The target is the C-terminal domain of a translation elongation factor IF5A from Tylenchina, a group of nematodes; the IF5A family helps ribosomes keep moving during protein synthesis. The binder is a nanobody of 116 residues. All the structures and outcomes here are computed: a model scored each interface in silico, and nothing was measured at the bench. Residues are numbered sequentially along each chain shown.

Target sequence: MDVPVVKRKEYQLLSINDDSYVSLMDLDTCETKDDLKLPEGQLGDEIKQAFEKDESSISLAVVAACGEEAILGWKTMTK

Starting nanobody sequence: QVQLQESGGGLVQAGGSLRLSCVASGRGASMDYTVWFRQAPGKERKFVAAIRRTRTSYAESVKGRFTISRDNAKNTVHLQMNSLKPEDTAVYYCHSFEFRYREHYWGKGTQVTVSS

Folding the sequences together gives this model.
């Protein structure tokens, strides 16, 4: 069984759009990413609540493996 | 088409101040989530400051010296830079995201040079 190559990258969450897609920006490279949906379930609910509360910047962890990408975590960026 | 234009850069002595502006022009685009970053020659771009609505955030290296603000009437975001250091020398870029159209806009940058 091959171990998949896993890539993890953090993006600033810019917007949760009406169709549940998110708009992201890598603040280190200025790369933008708009092709992922907010996760269903508790993780997505937490992200949505944190973003709508608008008390802190939100960073999302995007993990890519085996040709798939998913949002698997989030954190606040205290400034 | 929406265009971002930075202005306010220039040459200043250490300890001095500059005020940068990022203006969105065109057909009334909003600057819903705006980020300033900077890039010294041969270095990677680095986050400086961001504003969404009224919430602001700053890189640790500029906290207490830089202030980001937004003038909705002029569709402009400002970066007030005080107590400037030679290490602040860079091209400063603004980027803005418009929620309604899901559009990313970039400026071409303005040079800030801080002499010792």

In the starting model, the nanobody covers a patch of β-strands and the acidic loop beside it. Its framework contributes Phe37, Arg45 and Phe47, which rest on the target's Met25, Leu27 and Cys30. From CDR1, Tyr33 hydrogen-bonds to the target's Gln12 and packs against Gln12 and Leu14. In CDR2, Arg52 and Arg55 both form salt bridges with the target's Asp54, near the end of a short helix. CDR3 spans the strands: His95 lies on Met25, Phe97 on Leu14, Ser15 and Ser23, and Phe99 on Ser15. Arg102 forms a salt bridge with Asp19, and His104 packs on Thr32 and hydrogen-bonds to Asp34.

## Variant 1: p.Tyr33Phe/Phe99Pro

This variant paired a substitution in CDR1 with one in CDR3. It was predicted to weaken binding strongly, so the starting design remained the best design so far. Tyr33 had hydrogen-bonded to the target's Gln12 and packed on Gln12 and Leu14, while Phe99 had packed on Ser15. The model gave no reliable placement for the new side chains. Phenylalanine lacks the hydroxyl of tyrosine and proline lacks an aromatic ring, so both sites probably lost something, but the pair cannot be separated.

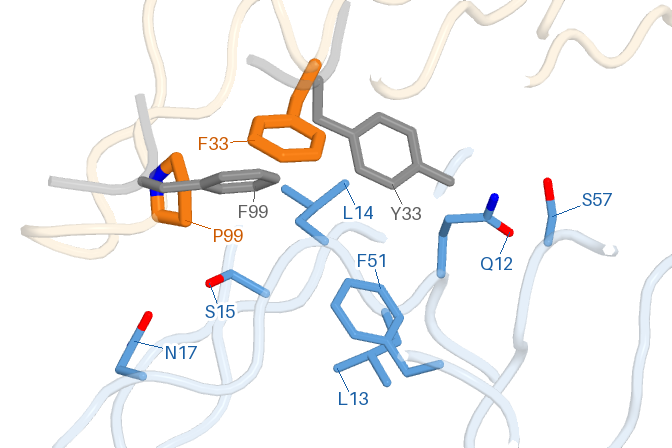
The binder's Tyr33Phe and Phe99Pro substitutions, with old side chains in gray, new ones in orange and target residues including Gln12, Leu14 and Ser15 in blue, laid onto the earlier design's pose. Throughout, dashed lines are the polar contacts of just the one model drawn; the text goes by what most predictions agree on, which may be fewer bonds.

## Variant 2: p.Tyr58Asn/Arg102Tyr

Here one substitution fell at the end of CDR2 and the other in CDR3. Computed binding went down by a large margin, and the variant was set aside. Tyr58 had no steady contact with the target, whereas Arg102 packed on the target's Asn17 and formed a salt bridge with Asp19. Tyrosine carries no positive charge to pair with Asp19, which may account for part of the loss. The share due to Tyr58Asn is unknown, and the variant's own pose was too uncertain to read.

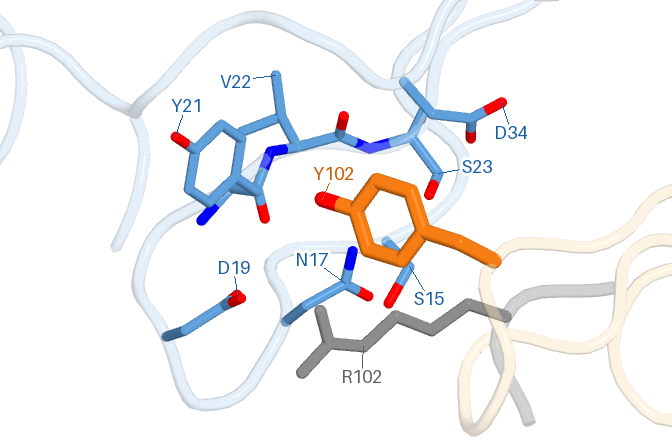
The binder's Arg102Tyr substitution, laid onto the earlier design's pose, with the target's Asn17, Asp19 and Asp34 among the residues drawn.

## Variant 3: p.Arg52Ser/Ser57Pro

Both substitutions lay in CDR2. The variant heavily underperformed the best design so far in silico and was not kept. Arg52 had been a busy residue: its side chain hydrogen-bonded to the backbone of the target's Phe51, packed on Phe51 and Asp54, and formed a salt bridge with Asp54. The binder's Ser57 only grazed the target's Ser57 and Lys79. Serine is short and uncharged, so it likely could not replace the arginine, although the proline may also have contributed. No dependable new contacts were modelled.

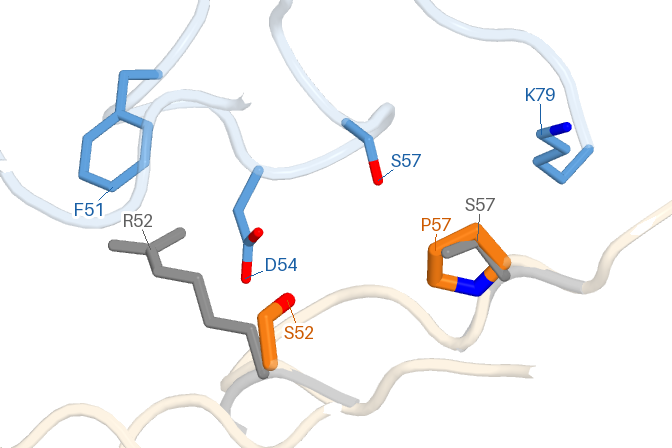
The binder's Arg52Ser and Ser57Pro substitutions, laid onto the earlier design's pose, beside the target's Phe51, Asp54, Ser57 and Lys79.

## Variant 4: p.Phe99Leu

A single CDR3 substitution replaced an aromatic side chain with a smaller aliphatic one. It was computed to be strongly unfavorable, and Phe99 stayed. In the best design so far, that ring packed on the target's Ser15; with leucine, the model did not settle on a trustworthy pose. The loss of the broad aromatic face is a possible reason, but one contact with a serine seems too little to explain so large a drop.

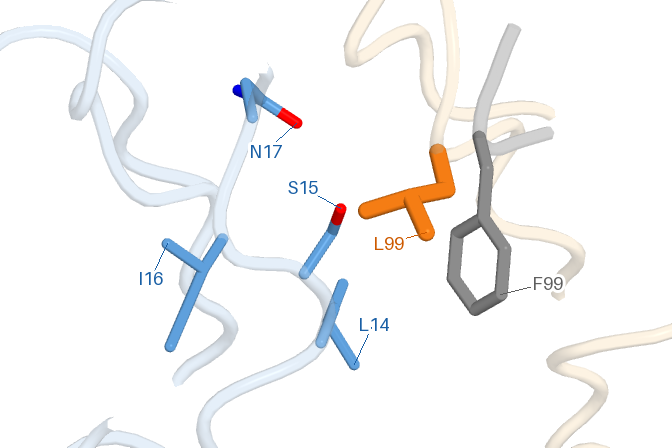
The binder's Phe99Leu substitution, laid onto the earlier design's pose, with the target's Leu14, Ser15, Ile16 and Asn17.

## Variant 5: p.Ser57Glu/Phe99Met

This variant joined a CDR2 substitution to another replacement at position 99 in CDR3. Predicted affinity was plainly lower, and neither change was carried forward. The binder's Ser57 had made only slight contact with the target's Ser57 and Lys79, and Phe99 had packed on Ser15. Glutamate adds negative charge close to an acidic stretch of the target, so repulsion may have played a part. Methionine also removed the aromatic ring, and the model offers no secure contacts by which to divide the blame.

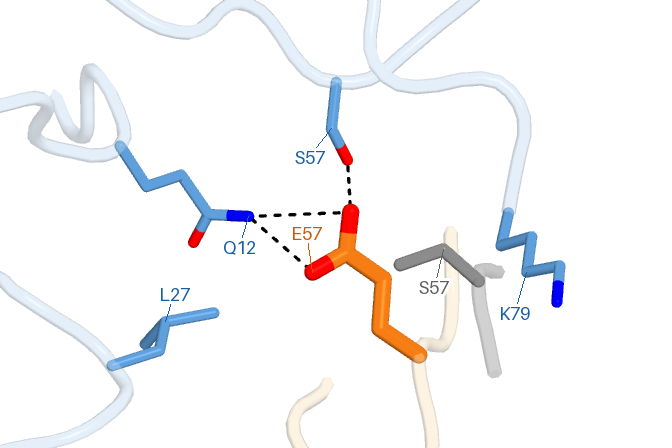
The binder's Ser57Glu substitution near the target's Gln12, Leu27, Ser57 and Lys79.

## Variant 6: p.Arg55Met

This single substitution in CDR2 exchanged a long, charged side chain for an uncharged, flexible one. It outperformed the starting design in silico by a clear margin and became the best design so far. Arg55 had packed on the target's Asp54, Glu55, Ser56 and Ser57, with a salt bridge to Asp54 and a hydrogen bond to Ser57. Met55 still packed on Asp54, Ser56 and Ser57 but gave up both polar interactions, and Arg52 no longer packed on Asp54. The contact changes alone do not explain a gain; one inference is that the Arg55 salt bridge was dispensable because Arg52 also paired with Asp54.

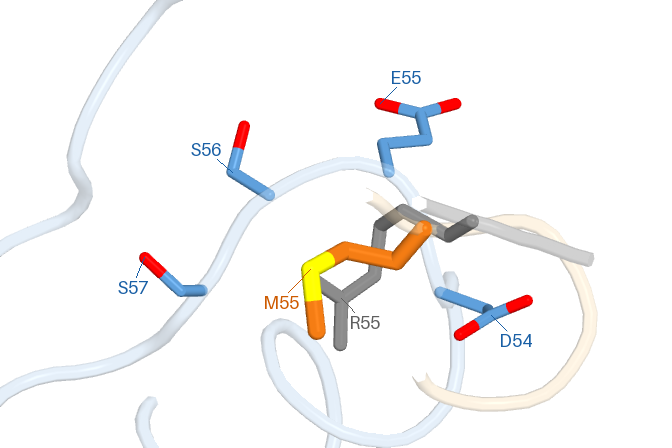
The binder's Arg55Met substitution against the target's Asp54, Glu55, Ser56 and Ser57.

## Variant 7: p.His95Leu

At the start of CDR3, a histidine was replaced by leucine on the Met55 background. Computed binding fell sharply, so His95 was retained. The histidine had packed on the target's Met25, and no credible position was found for its replacement. Leucine is hydrophobic enough to sit beside a methionine, so greasiness alone was evidently not sufficient; the aromatic, polar ring of histidine may matter here, though the listed contact does not show how.

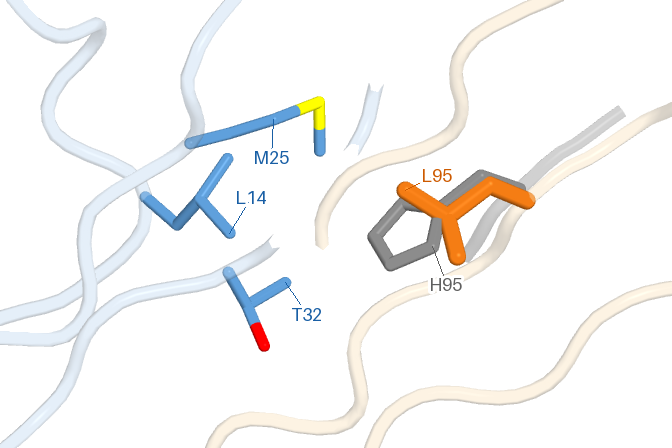
The binder's His95Leu substitution near the target's Leu14, Met25 and Thr32.

## Variant 8: p.Tyr33Trp/Arg102Lys

One substitution enlarged the aromatic side chain in CDR1, and the other kept a positive charge in CDR3. Together they were predicted to weaken binding severely, and the best design so far did not change. Tyr33 had hydrogen-bonded to the target's Gln12 and packed on Leu14, while Arg102 packed on Asn17 and paired with Asp19. Tryptophan is bulkier than tyrosine, so a poor fit is plausible. Lysine could in principle still pair with Asp19, but the uncertain pose does not show whether it did, and the two effects remain entangled.

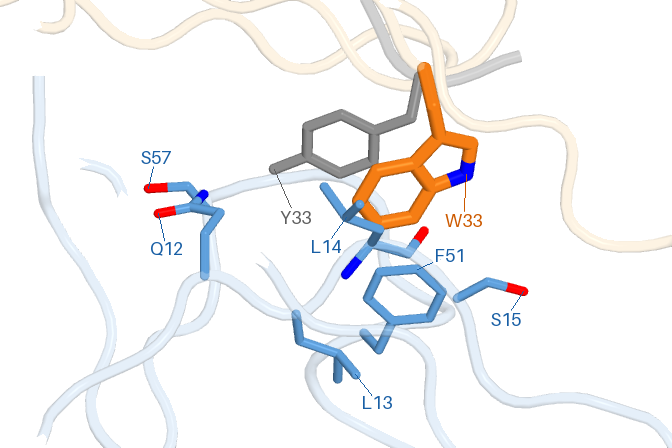
The binder's Tyr33Trp substitution, laid onto the earlier design's pose, with the target's Gln12, Leu14 and Phe51 among the residues drawn.

## Variant 9: p.Arg53Leu

This substitution removed one of the CDR2 arginines. It was computed to be highly unfavorable and was dropped. Arg53 had packed on the target's Asp54, next to Glu52 and Glu55. Replacing a positive side chain with a hydrophobic one in such acidic surroundings probably cost favorable electrostatics. The model did not place Leu53 with any confidence, so its own contacts cannot be described.

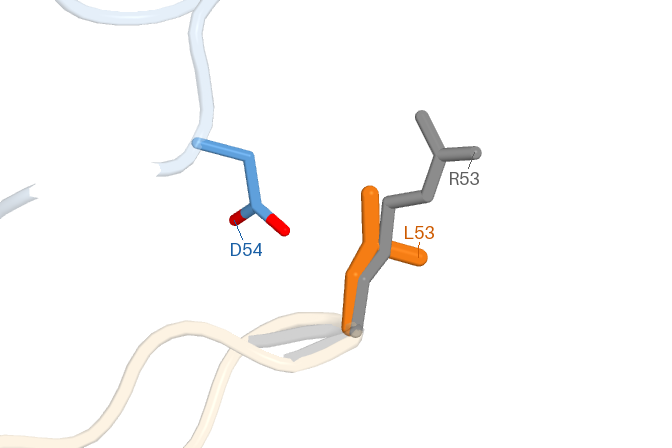
The binder's Arg53Leu substitution, laid onto the earlier design's pose, beside the target's Asp54.

## Variant 10: p.Arg52Tyr/Ser57Arg

Two CDR2 substitutions took away an arginine at one position and introduced one at another. The variant fell far short of the best design so far in silico, which therefore stood. Arg52 had hydrogen-bonded to the backbone of the target's Phe51, packed on that residue and paired with Asp54. In the new model the nanobody sat differently: Tyr52 hydrogen-bonded to the backbone of Leu14 and Glu55 and packed on Leu14 and Ser56, while Arg57 packed on Met25 and Leu27 and hydrogen-bonded to the backbone of Leu27. An arginine at 57 evidently did not make up for the one lost at 52, whose charge pairing with Asp54 was gone.

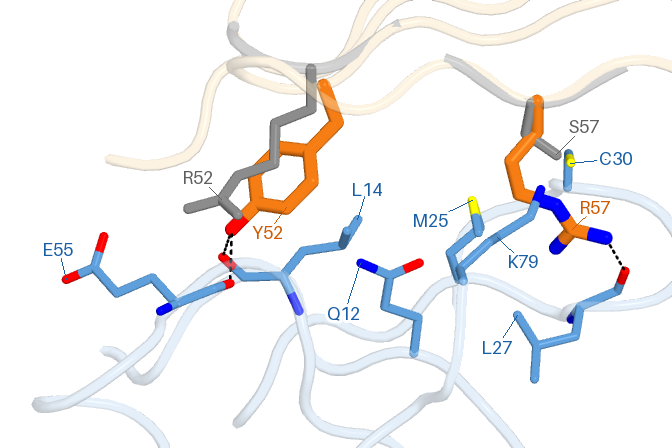
The binder's Arg52Tyr and Ser57Arg substitutions, with the old binder laid onto the new pose, near target residues including Leu14, Met25, Leu27 and Glu55.

## Variant 11: p.Phe97His

In the middle of CDR3, a phenylalanine was replaced by histidine. This was predicted to strengthen binding clearly, and His97 joined Met55 in the best design so far. Phe97 had packed on the target's Leu14, Ser15 and Ser23. His97 kept the packing on Leu14 and Ser23 and gained a hydrogen bond to Ser15. Histidine is both aromatic and polar, which probably suits a site where a leucine lies between serines.

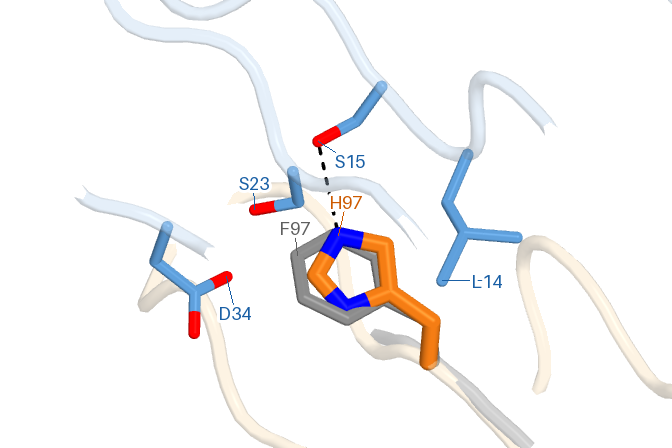
The binder's Phe97His substitution with the target's Leu14, Ser15, Ser23 and Asp34.

## Variant 12: p.Tyr33Gln/Met55Arg

This variant changed CDR1 and returned position 55 to its original arginine. Predicted affinity was much lower, and both Tyr33 and Met55 were retained. Tyr33 had hydrogen-bonded to the target's Gln12 and packed on Leu14. Met55 had packed on Asp54, Glu55, Ser56 and Ser57, with a hydrogen bond from its own backbone to Asp54. Glutamine is polar but has no aromatic ring to lay on Leu14, a likely handicap. Restoring Arg55 may also have cost something, and no reliable pose separates the two.

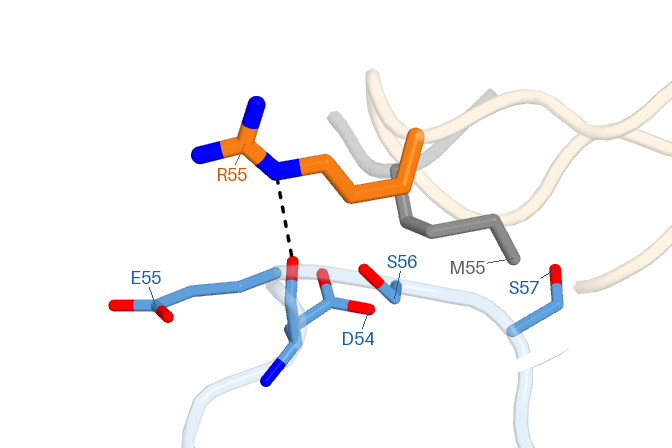
The binder's Met55Arg substitution beside the target's Asp54, Glu55, Ser56 and Ser57.

## Variant 13: p.Tyr33Leu/Ser57Ala

Both substitutions, one in CDR1 and one in CDR2, exchanged a hydroxyl-bearing side chain for an aliphatic one. Computed binding went down substantially, and neither was adopted. Tyr33 had packed on the target's Leu14 and hydrogen-bonded to Gln12; Leu33 packed on Leu14, Met25 and Thr32 without a hydrogen bond. Ala57 came only lightly against Cys30, where Ser57 had lightly met the target's Ser57. The binder had also shifted to another pose. Leucine made more hydrophobic contacts yet lacked the hydroxyl and ring, which may be why the trade did not pay.

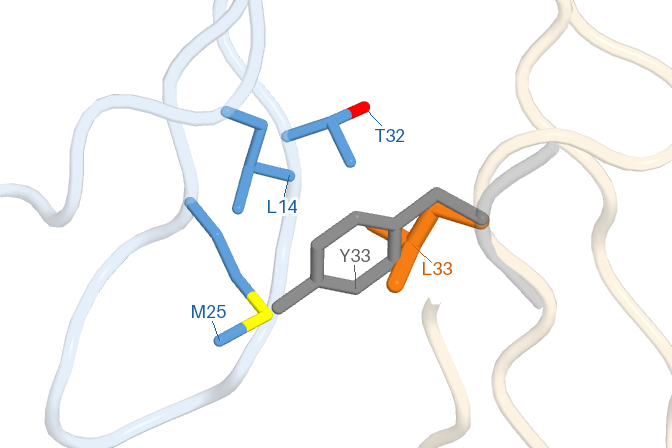
The binder's Tyr33Leu substitution, with the old binder laid onto the new pose, near the target's Leu14, Met25 and Thr32.

## Variant 14: p.Ser57Thr/His104Ile

A small change in CDR2 was combined with the loss of a histidine in CDR3. The pair underperformed badly in silico, leaving the best design so far in place. His104 had packed on the target's Thr32 and hydrogen-bonded to Asp34, whereas the binder's Ser57 had made only passing contact. Isoleucine cannot hydrogen-bond to Asp34 through its side chain, which is the likelier source of loss. Ser57Thr was not tested alone, however, and the modelled pose was not dependable.

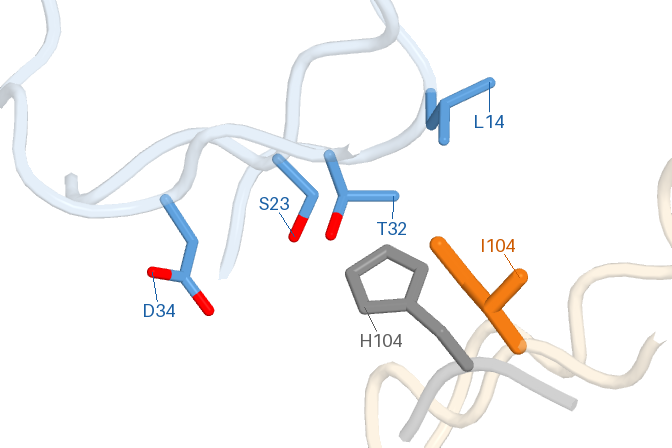
The binder's His104Ile substitution with the target's Leu14, Ser23, Thr32 and Asp34.

## Variant 15: p.Phe99Leu

The substitution of variant 4 was repeated, now with Met55 and His97 in place. This time computed binding was essentially unchanged, and Phe99 was kept. The phenylalanine had packed on the target's Ser15, while Leu99 made only light contact with Ser15, Ile16 and Asn17. The large penalty seen on the starting design had disappeared, so the effect of leucine here depends on the surrounding sequence. The contacts do not reveal why.

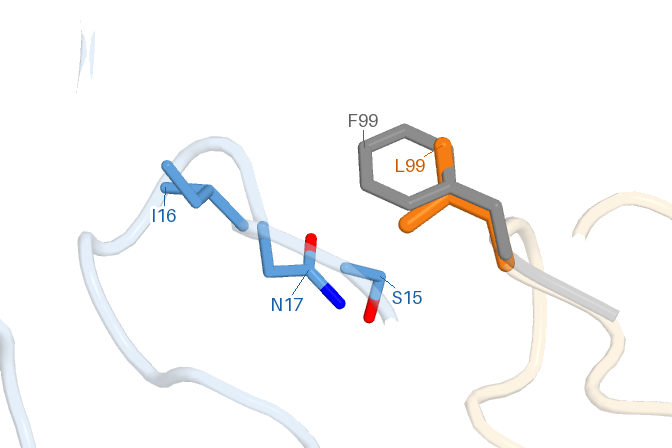
The binder's Phe99Leu substitution near the target's Ser15, Ile16 and Asn17.

## Variant 16: p.Arg52Tyr

This variant isolated one half of variant 10. It was predicted to weaken binding strongly, and Arg52 was retained. The arginine had hydrogen-bonded to the backbone of the target's Phe51, packed on Phe51 and formed salt bridges with Glu52 and Asp54. Tyr52 instead packed on Leu14 and hydrogen-bonded to its backbone, in a shifted binding pose. Tyrosine has no positive charge for the two acidic residues, and that is probably the main deficit.

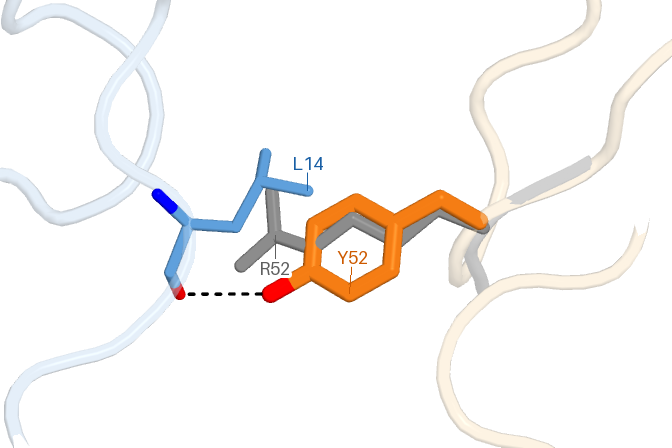
The binder's Arg52Tyr substitution, with the old binder laid onto the new pose, near the target's Leu14.

## Variant 17: p.Gly28Asp

A glycine in CDR1 was replaced by aspartate. Predicted affinity stayed about the same, and the substitution was not carried forward. Neither Gly28 nor Asp28 made a steady contact with the target. Position 28 appears to lie outside the working interface, which fits the flat result.

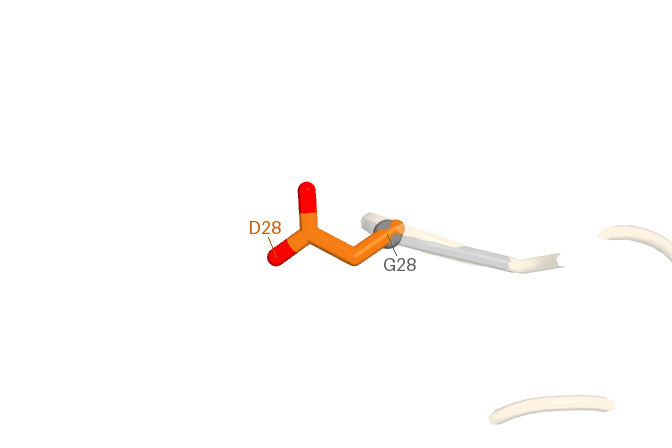
The binder's Gly28Asp substitution, with no target residue close enough to be drawn.

## Variant 18: p.Gly28Asp/Phe99Ile

The CDR1 substitution returned, now accompanied by isoleucine at position 99 in CDR3. The pair was computed to be clearly favorable, and both changes entered the best design so far. Asp28 again made no steady contact. Ile99 packed on the target's Ser15, as Phe99 had, while the framework's Trp106 no longer packed on Met25. Because Gly28Asp alone had changed little, Ile99 is the likelier source of the gain, though a joint effect remains possible. The contacts offer no clear reason for it.

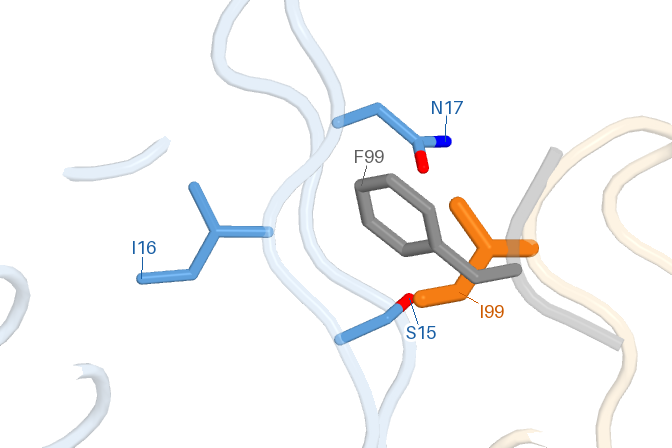
The binder's Phe99Ile substitution with the target's Ser15, Ile16 and Asn17.

## Variant 19: p.His97Val/His104Asn

Two CDR3 histidines were replaced together. The variant was predicted to bind much more weakly, and both histidines stayed. His97 had packed on the target's Leu14 and Ser23 and hydrogen-bonded to Ser15; His104 had packed on Thr32 and hydrogen-bonded to Asp34. Valine cannot offer a side-chain hydrogen bond, and asparagine, though polar, has no aromatic ring. Either loss could matter, but the variant does not separate them and its pose was unreliable.

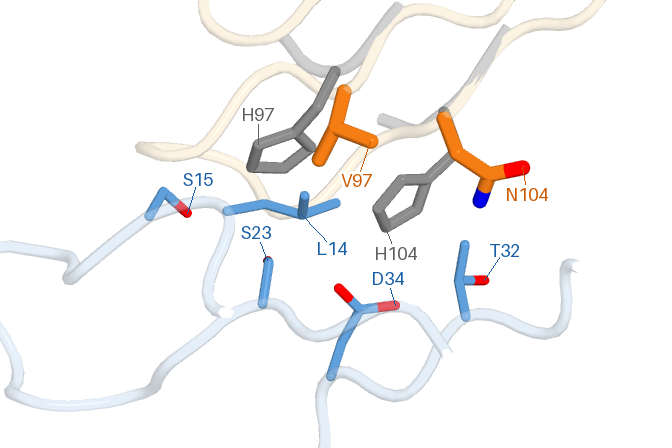
The binder's His97Val and His104Asn substitutions, laid onto the earlier design's pose, near the target's Leu14, Ser15, Ser23, Thr32 and Asp34.

## The final design

The overall best was variant 18, which carries Asp28, Met55, His97 and Ile99. Its computed binding is far better than that of the starting design, and its interface is modelled with confidence.

Final nanobody sequence: QVQLQESGGGLVQAGGSLRLSCVASGRDASMDYTVWFRQAPGKERKFVAAIRRTMTSYAESVKGRFTISRDNAKNTVHLQMNSLKPEDTAVYYCHSHEIRYREHYWGKGTQVTVSS

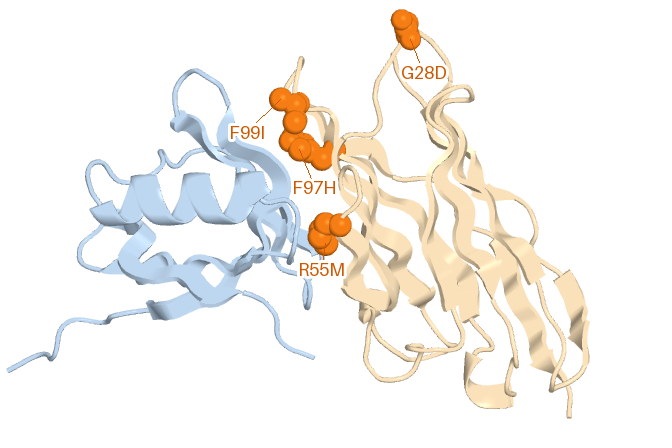
The whole final complex, with the target in pale blue, the binder in pale orange and the side chains that differ from the start as orange spheres.

## What this target wants from a binder

The predictions favor a binder that meets two neighboring surfaces with different chemistry. Against the target's acidic stretch around Glu52 and Asp54, they favor positive charge at Arg52 and Arg53: tyrosine at 52 and leucine at 53 were each strongly unfavorable on their own. Charge is not needed everywhere, since methionine outperformed arginine at 55, where it lies along Asp54 to Ser57.

Across the strands, position 97 favors a side chain that can both pack on Leu14 and hydrogen-bond to Ser15, and histidine does both. His95, beside Met25, was not replaceable by leucine. His104, which reaches Thr32 and Asp34, and Arg102, which pairs with Asp19, are best kept, although every test of them came with a second substitution. The same doubt applies to Tyr33 on Leu14: phenylalanine, tryptophan, glutamine and leucine all came with large losses, but never alone.

Position 99, over Ser15, depends on context. Leucine was harmful in the starting design and neutral later, while isoleucine accompanied a gain. Position 28 makes no steady contact and offers little leverage by itself. At 57 no replacement helped, though none was isolated. The framework residues Phe37, Arg45 and Phe47 keep their places on Met25, Leu27 and Cys30 in the final model, but they were never varied. Above all, the predictions advise against giving up the positive charge at 52 and 53, or trading His95 for a plain aliphatic side chain.